# Tuning a minibinder against a nitroreductase

The starting design is a 73-residue minibinder that lays a short strand alongside its target, a nitroreductase family protein from Atribacterota, with helices and loops touching on either side. Every structure and binding effect here is computed; none is measured.

Target: MNKMNFAQFREIVLKRRTIRDFKKDEVNPPDILECIELAIWAPTGGNLQRLRFSIIANGDLVEKIKLYAPGLPKTTPAILVLYSYEKEEYINDFYEEIINYDIGLALQNICLGLYLKGYGSCIVKSFNQFMLNKLLFKKNHKLRILLAWGRIEKFPLPPERKEIKAYLI

Starting design: NPKFEKLNIKDEEAKKLLLQIYESNDEEEKKELAKKAKKAMAKDGWIFGPIDADDPSIFLARKIEIIAKVIFG

Computed backbone of the complex, before any changes:
């Protein structure tokens, strides 16, 4: 089997788009589980591996979450919830900064995987933290971010990008 | 309005700003009101992150308007 070359990988990275209009088709939860495996292999601060994942494809629960998450597209059929268990030693500004980097790395892996499986996705950080924590978790857990995902008809063309600001010194 | 409690909006300034946003037809006014509303709503657990936005103020106002429409619509 031939290895994927840089041009093939570049095409995947450049064609993945945030999607805000999803088809009503049901998702296949095993598909995002394979993408979560990609997220586990993203780097984490201190190799702490604090992120947890919940796959939500139940329509009634999806609609309840949307009430508290105006960032979720109206047509969202399914949600991946990223959260953490909050040990006392991690409750400080240092670990809060670090886990945010972990979240970004994990999400990009998941979004690329979803693209390759024919899904669109939309990262969402606009929600009520307290109400969704209460809805979704027991004590000592913290909602970190939501990912809307679902089938789409086609990916939109890329937006314009600013000129690269990279300098050889 | 019982929907304030349902949506965990306790701050009195936030309630006032949400009504102003709901009633406004001026997009620039809504952008400025939304910045204030974001701050006032934060202690009640509301987070508004500008991920994948060309103009964060436009997306912020739209998201807060959704909340206002749930309350007053």
């Amino acid at each position: 089997m031939n290895k994927m070359n840089f041009a093939q990988f570049r095409e995947i990275v450049l064609k993945r788009r945030t999607i805000r209009d999803f088809k009503k088709d049901e998702v296949n939860p095993p598909d995002i589980l394979e993408c979560i495996e990609l997220a586990i292999w993203a780097p984490t601060g201190g190799n702490l591996q604090r992120l947890r994942f919940s796959i939500i494809a139940n329509g009634d629960l999806v609609e309840k979450i949307k009430l508290y998450a105006p960032g979720l597209p109206k047509t969202t059929p399914a949600i991946l919830v990223l959260y953490s268990y909050e040990k006392e030693e991690y409750i400080n500004d240092f670990y809060e900064e670090i886990i945010n980097y972990d979240i970004g790395l994990a999400l990009q892996n998941i979004c690329l995987g979803l693209y390759l499986k024919g899904y669109g996705s939309c990262i969402v950080k606009s929600f009520n933290q307290f109400m969704l924590n209460k809805l979704l978790f027991k004590k000592n857990h913290k909602l970190r971010i939501l990912l809307a995902w679902g089938r789409i008809e086609k990916f939109p063309l890329p937006p314009e990008r600013k000129e690269i600001k990279a300098y050889l010194i | 309005n019982p929907k304030f409690e349902k949506l965990n909006i306790k701050d009195e300034e936030a309630k006032k700003l949400l009504l102003q946003i709901y009633e406004s037809n001026d997009e620039e006014e809504k952008k400025e009101l939304a910045k204030k509303a974001k701050k006032a709503m934060a202690k009640d657990g509301w987070i508004f992150g500008p991920i994948d936005a060309d103009d964060p103020s436009i997306f912020l106002a739209r998201k807060i308007e959704i909340i206002a429409k749930v309350i007053f619509g």

The binder's Gly45, Ile47 and Gly49 form backbone hydrogen bonds with the target's Gln129, Phe127 and Lys125. Its first helix meets the target's Leu67 and Tyr68, its fourth covers Pro70, and a loop reaches Thr18 and Arg20. Substitutions are always in the binder, and each trial is compared with the working design, the best so far.

1. Gln20, in the binder's second helix, has no lasting contact with the target. True or false: Gln20Lys makes a weaker binder? False; predicted binding barely shifts. Lysine makes no lasting contact either, which probably explains the indifference. The starting design stays.

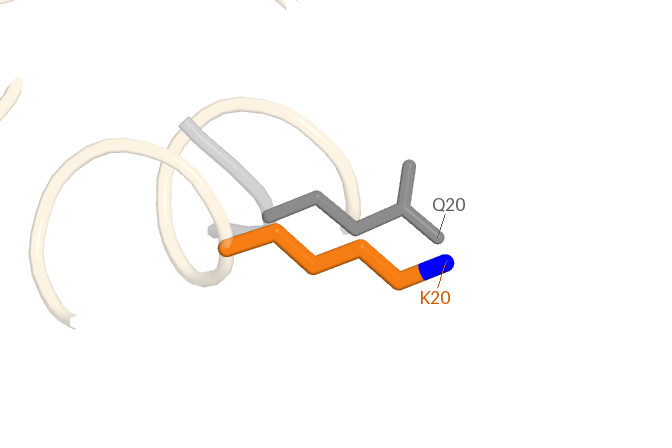
Gln20Lys, with no target residue near enough to draw; close-ups show old side chains in gray, new ones in orange and target residues in blue. Dashes in these pictures mark polar contacts in a single prediction; only those that persist from model to model count as bonds in the text.

2. The binder's Lys6 and Leu7 meet the target's Tyr68, Gly45 bonds to Gln129, and Trp46 nestles among Tyr68, Pro70, Phe127 and Asn128. Does Lys6Glu/Leu7Ala/Gly45Ala/Trp46Gln weaken or strengthen binding? It greatly weakens predicted binding, and no reliable arrangement emerges. Losing leucine and tryptophan plausibly strips away hydrophobic contact, though no single substitution can be blamed.

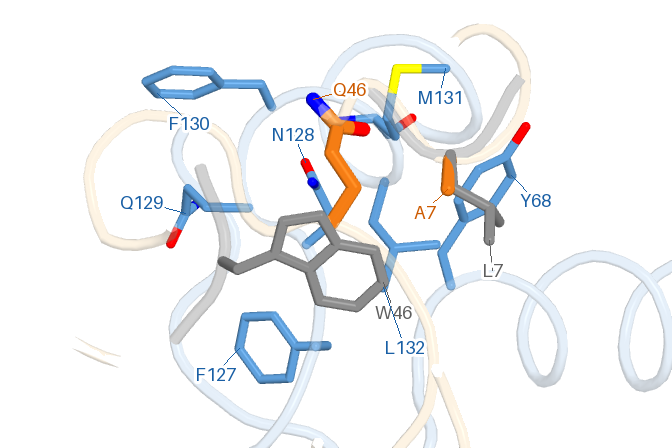
Trp46Gln and Leu7Ala, overlaid on the earlier pose near the target's Tyr68, Phe127 and Asn128.

3. The binder's loop residue Asp52 hydrogen-bonds to the target's Thr18 and Arg20. After Asp52Tyr, is binding more or less avid? Apparently neither; the prediction is about level, so aspartate stays. Tyrosine gives up those bonds but leans on the target's Ile123, while the binder's Asp54 gains a salt bridge to Arg16. Gains may offset losses.

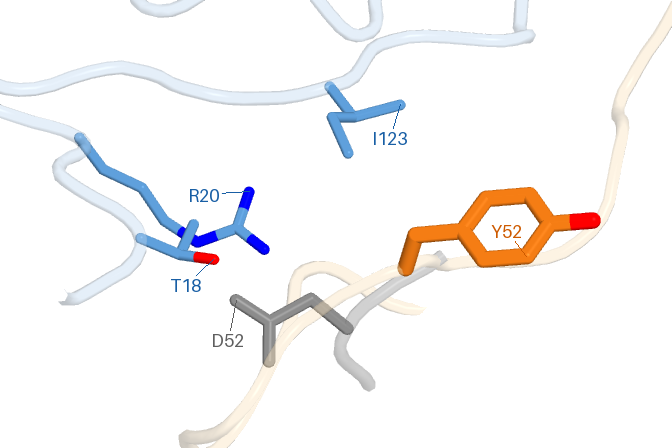
Asp52Tyr beside the target's Thr18, Arg20 and Ile123.

4. Leu7, in the binder's first helix, rests against the target's Leu67 and Tyr68. True or false: Leu7Phe strengthens binding? False; predicted binding gets much weaker. Phenylalanine touches the same residues, but the binder's Lys6 loses its backbone bond to Tyr68, and Asp52 its close fit against Thr18. The larger ring may nudge the binder out of place.

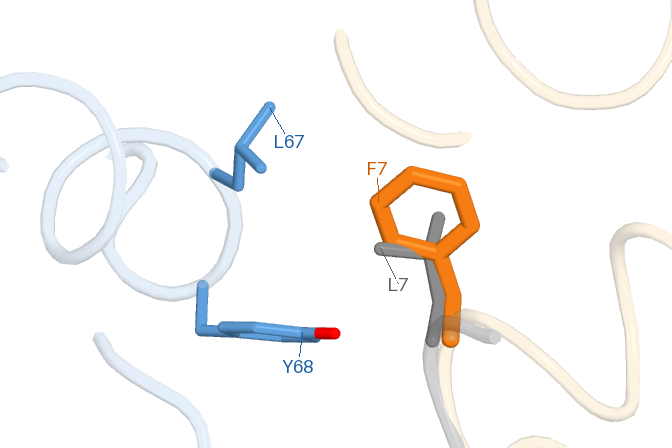
Leu7Phe against the target's Leu67 and Tyr68.

5. In the binder's loops, Asp44 and Gly45 bond to the target's Asn128 and Gln129, Ile51 touches Ile123 and Lys125, and Asp52 holds Thr18 and Arg20. Would you expect Asp44Pro/Gly45Lys/Ile51Leu/Asp52Asn to destabilise the complex? Yes, severely, according to the prediction, which cannot place the binder with confidence. Proline followed by a non-glycine residue may restrict the turn into the strand, but neither is tested alone here.

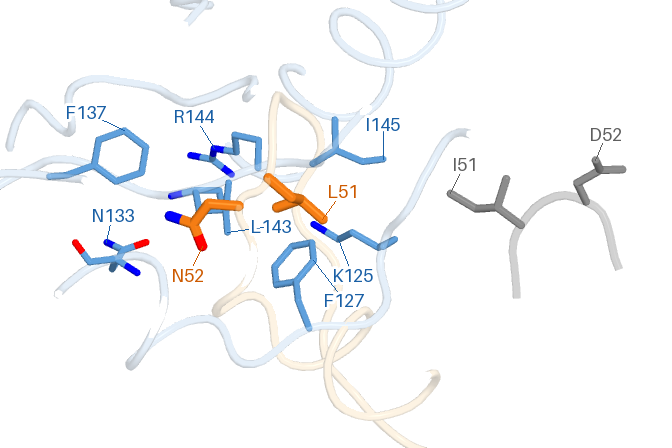
Ile51Leu and Asp52Asn, overlaid on the earlier pose near the target's Lys125, Phe127 and Ile145.

6. Lys63, in the binder's fourth helix, lies across the target's Pro70, Gly71 and Ser126, hydrogen-bonding to the serine. Is Lys63His favourable or unfavourable? Favourable, as modelled, and it enters the working design. Histidine keeps those contacts, although a few elsewhere lapse. A flat ring probably suits the proline and glycine surface better than a flexible chain does.

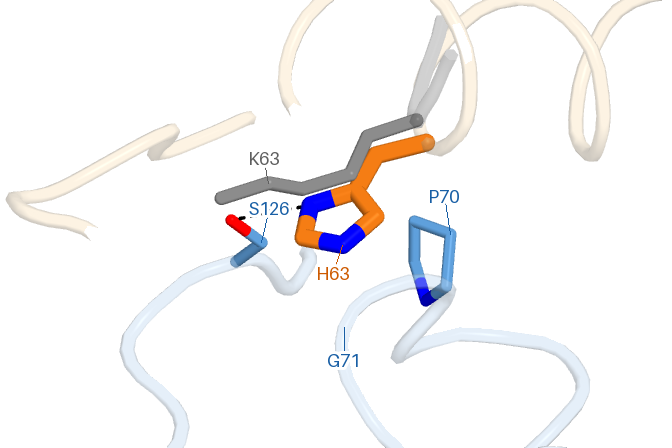
Lys63His with the target's Pro70, Gly71 and Ser126.

7. Phe48, on the binder's strand, only grazes the target's Pro70, Lys125 and Ser126. True or false: Phe48Gln makes a weaker binder? True; predicted binding is far weaker, with no dependable pose. Such light contacts don't explain the drop. Perhaps the ring braces the strand against the rest of the binder.

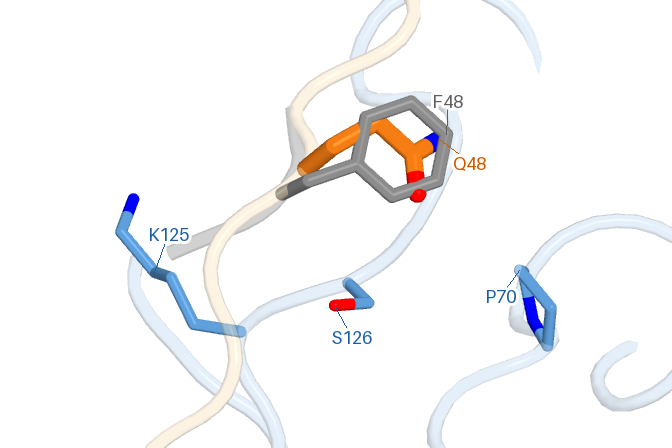
Phe48Gln near the target's Pro70, Lys125 and Ser126.

8. The binder's Ile47 touches the target's Lys125 and Gln129 and pairs with Phe127, Phe48 and Ile66 lie by Pro70, and Val70 brushes Leu67. Does Ile47Phe/Phe48Trp/Ile66Leu/Val70Thr weaken or strengthen binding? The model has it weakening sharply, and the binder's position becomes uncertain. Enlarging neighbouring strand residues could crowd the pairing, though the helix substitutions may contribute.

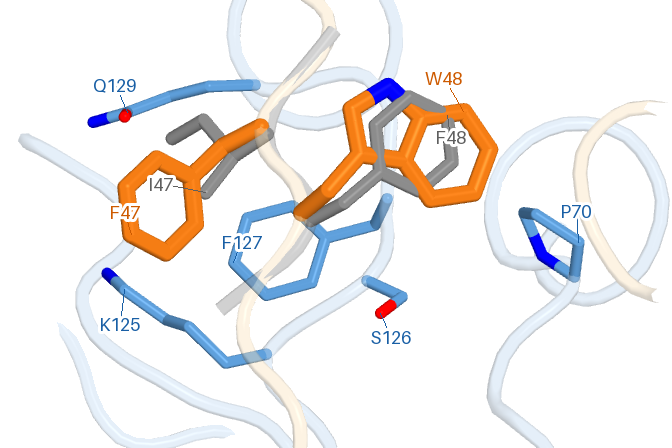
Ile47Phe and Phe48Trp alongside the target's Lys125, Ser126 and Phe127.

9. The binder's Lys6 now only skims the target's Leu67, Tyr68 and Met131, Ala37 and Ile58 make no lasting contact, and His63 covers Pro70, Gly71 and Ser126. After Lys6Leu/Ala37Leu/Ile58Asp/His63Ala, is binding more or less avid? Much less avid, the prediction suggests. Leu6 gains contact with Leu67 and Tyr68, but Ala63 reaches only Pro70, and the binder's Asp52 and Phe59 let go of Arg20. The missing ring is one plausible cause among several.

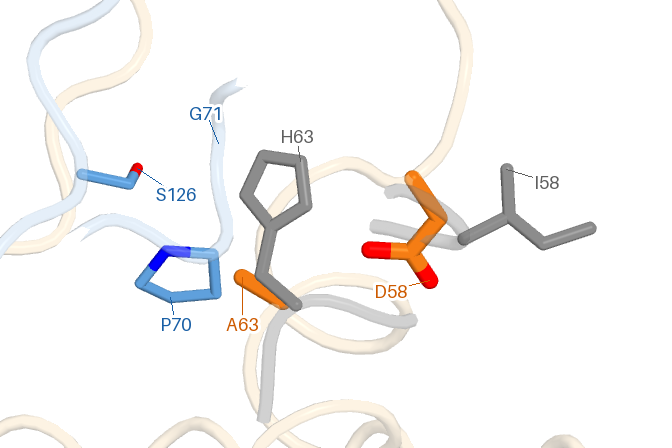
His63Ala and Ile58Asp, with the target's Pro70, Gly71 and Ser126.

10. The binder's His63 spans the target's Pro70 and Gly71 and hydrogen-bonds to Ser126. True or false: His63Tyr strengthens binding? True; predicted binding improves, and tyrosine is carried forward. It covers the same residues without that hydrogen bond, while the binder's Gly49 regains a backbone bond to Ser126 and Ile51 engages Arg20 and Ile123. Broad ring contact seems to matter more than the side-chain bond.

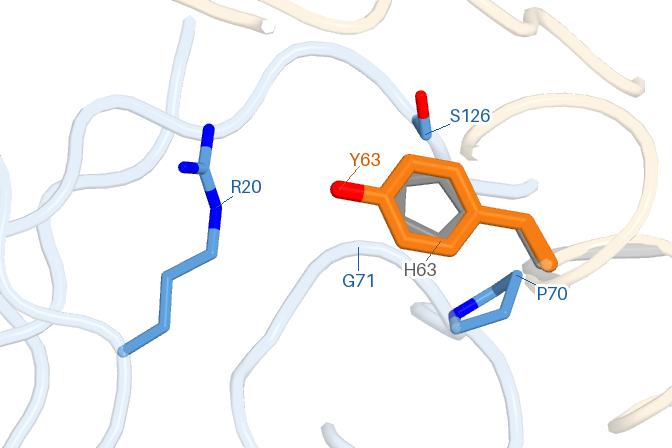
His63Tyr with the target's Arg20, Pro70, Gly71 and Ser126.

11. The binder's Lys6 sits lightly by the target's Leu67 and Tyr68, Ile47 touches Lys125 and Gln129, Gly49 bonds to Lys125 and Ser126, and Phe59 meets Arg20. Would you expect Lys6Leu/Ile47Val/Gly49Glu/Phe59Tyr to destabilise the complex? No, it is predicted to be stabilised, and all four join the working design. Leu6 engages Leu67 and bonds to Tyr68 through its backbone, Val47 keeps the pairing with Phe127, and Tyr59 stays on Arg20. Glu49 adds side-chain contact with Lys125, where opposite charges may help. The credit cannot be divided.

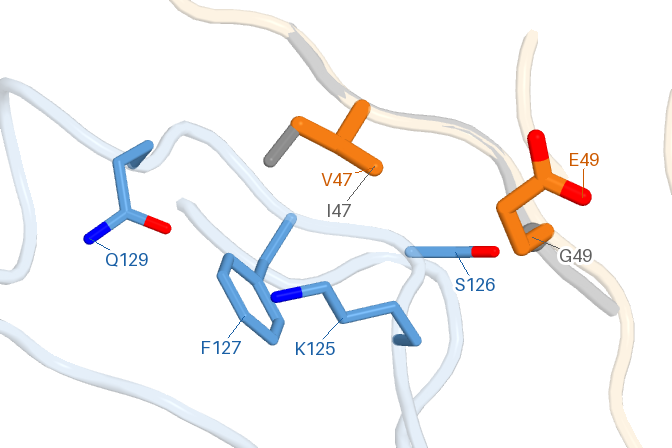
Ile47Val and Gly49Glu along the target's Lys125, Ser126, Phe127 and Gln129.

12. The binder's Ile51 contacts the target's Arg20, Ile123 and Lys125, Ala53 brushes Arg20, and Tyr63 and Ile66 cover Pro70. Is Ile51Met/Ala53Asn/Tyr63Phe/Ile66Val favourable or unfavourable? Unfavourable, as computed. Phe63 and Val66 keep their partners, and Asn53 touches only lightly. Met51 reaches Val124 but loses the backbone bond to Arg20, which also parts from the binder's Tyr59. That rearrangement may cost more than a new salt bridge from the binder's Asp54 to Arg20 repays.

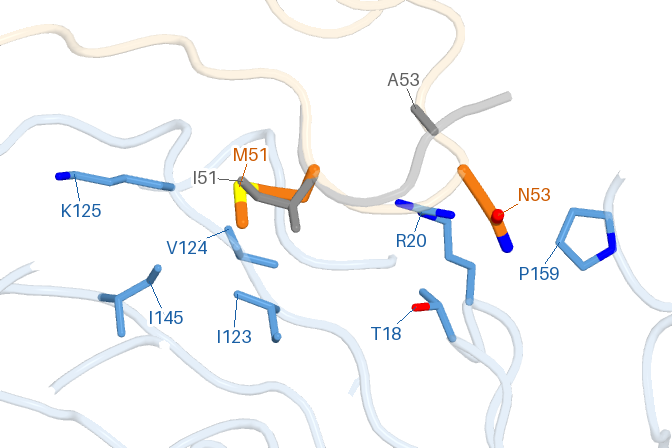
Ile51Met and Ala53Asn near the target's Arg20, Ile123, Val124 and Lys125.

13. The binder's Leu6 and Leu7 sit against the target's Leu67 and Tyr68, while Gly45 and Glu49 bond to Gln129 and Lys125. True or false: Leu6Tyr/Leu7Gln/Gly45Ile/Glu49Asp makes a weaker binder? True; it is predicted to be far weaker, with no trustworthy placement. Polar glutamine on a hydrophobic patch and branched isoleucine in place of glycine are both suspects.

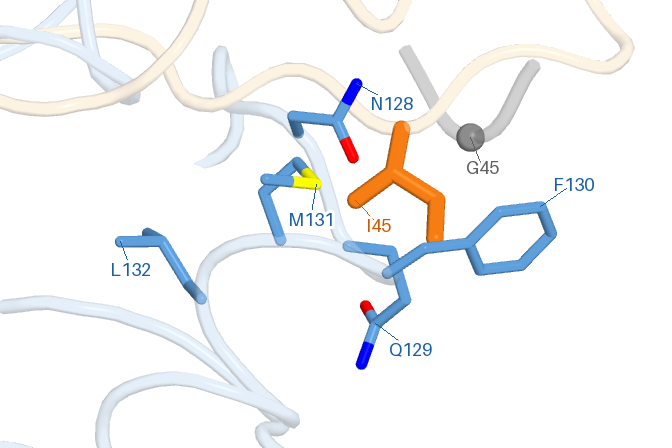
Gly45Ile, overlaid on the earlier pose beside the target's Asn128, Gln129 and Phe130.

14. Tyr59, in the binder's fourth helix, leans on the target's Arg20. Does Tyr59Ser weaken or strengthen binding? It weakens predicted binding. Serine makes no lasting contact, and the binder's Ile58 meets Arg20 instead. An aromatic face probably suits arginine's flat, charged end better.

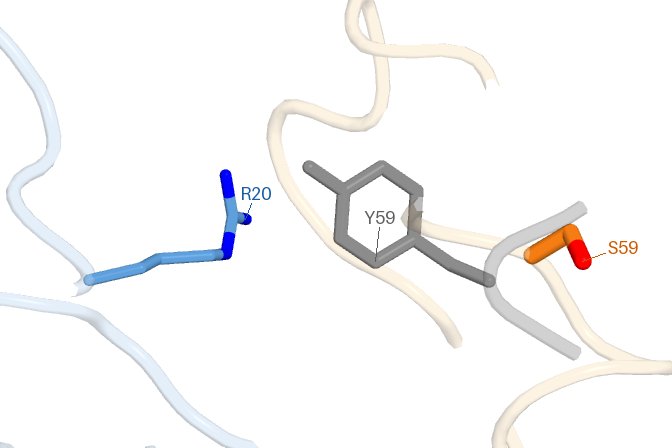
Tyr59Ser beside the target's Arg20.

15. Gly45, just before the binder's strand, bonds backbone to backbone with the target's Gln129. After Gly45Tyr, is binding more or less avid? Less avid, by the model's estimate. Tyrosine keeps the bond and adds contact with Phe130, while the binder's Asp52 loosens against Thr18. The loop may prefer a backbone shape that comes easily only to glycine.

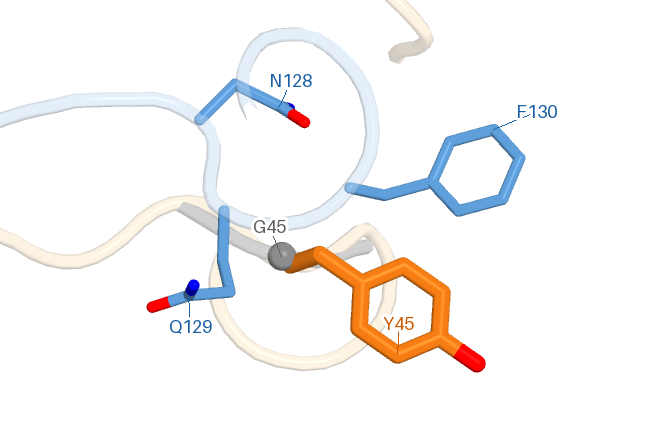
Gly45Tyr near the target's Asn128, Gln129 and Phe130.

16. The working design still has Gly45 bonded to the target's Gln129. True or false: Gly45Ala strengthens binding? False; predicted binding gets far weaker. The binder shifts, with Ala45's backbone bonding to the target's Arg52 and the binder's Leu6 leaving Leu67 and Tyr68. Since the bulkier tyrosine costs less, size alone cannot explain this; losing glycine's backbone freedom fits both results.

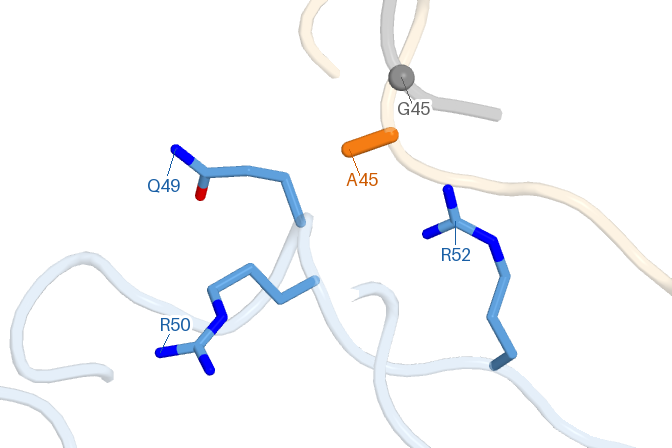
Gly45Ala, with the earlier binder overlaid on the new pose near the target's Gln49, Arg50 and Arg52.

The best design overall comes from trial 11 and carries Lys6Leu/Ile47Val/Gly49Glu/Phe59Tyr/Lys63Tyr. It is predicted to bind far better than the start, with a confidently modelled interface.

Final design: NPKFELLNIKDEEAKKLLLQIYESNDEEEKKELAKKAKKAMAKDGWVFEPIDADDPSIYLARYIEIIAKVIFG

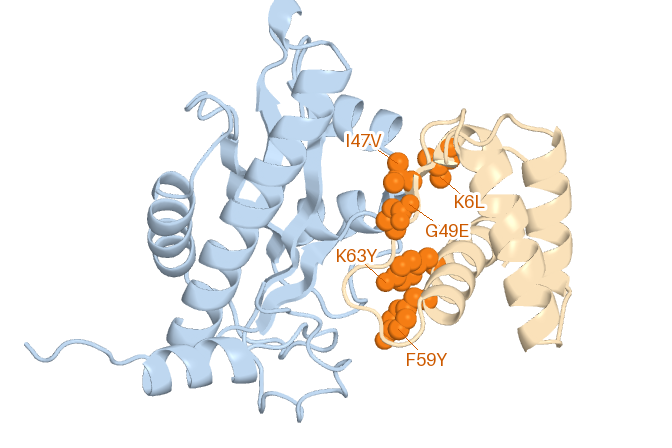
The final complex, with the target pale blue, the binder pale orange and the substituted side chains as orange spheres.

For this target, the predictions favour a binder strand paired with the stretch from Lys125 to Gln129, with glycine at binder position 45 and phenylalanine at 48. Trp46, Val47, Glu49 and Ile51 supply the binder's side-chain contacts along this stretch, though their individual worth is untested. The models also favour tyrosine at 63 over the target's Pro70 and Gly71, flanked by the binder's Ile66 and Ile67, an aromatic ring at 59 against the target's Arg20, and leucine at 7, alongside the binder's Leu6, on the target's Leu67 and Tyr68. Binder positions 20 and 52 look more forgiving. The predictions argue against replacing Gly45, enlarging Leu7, or trading the rings at 48 and 59 for smaller polar side chains.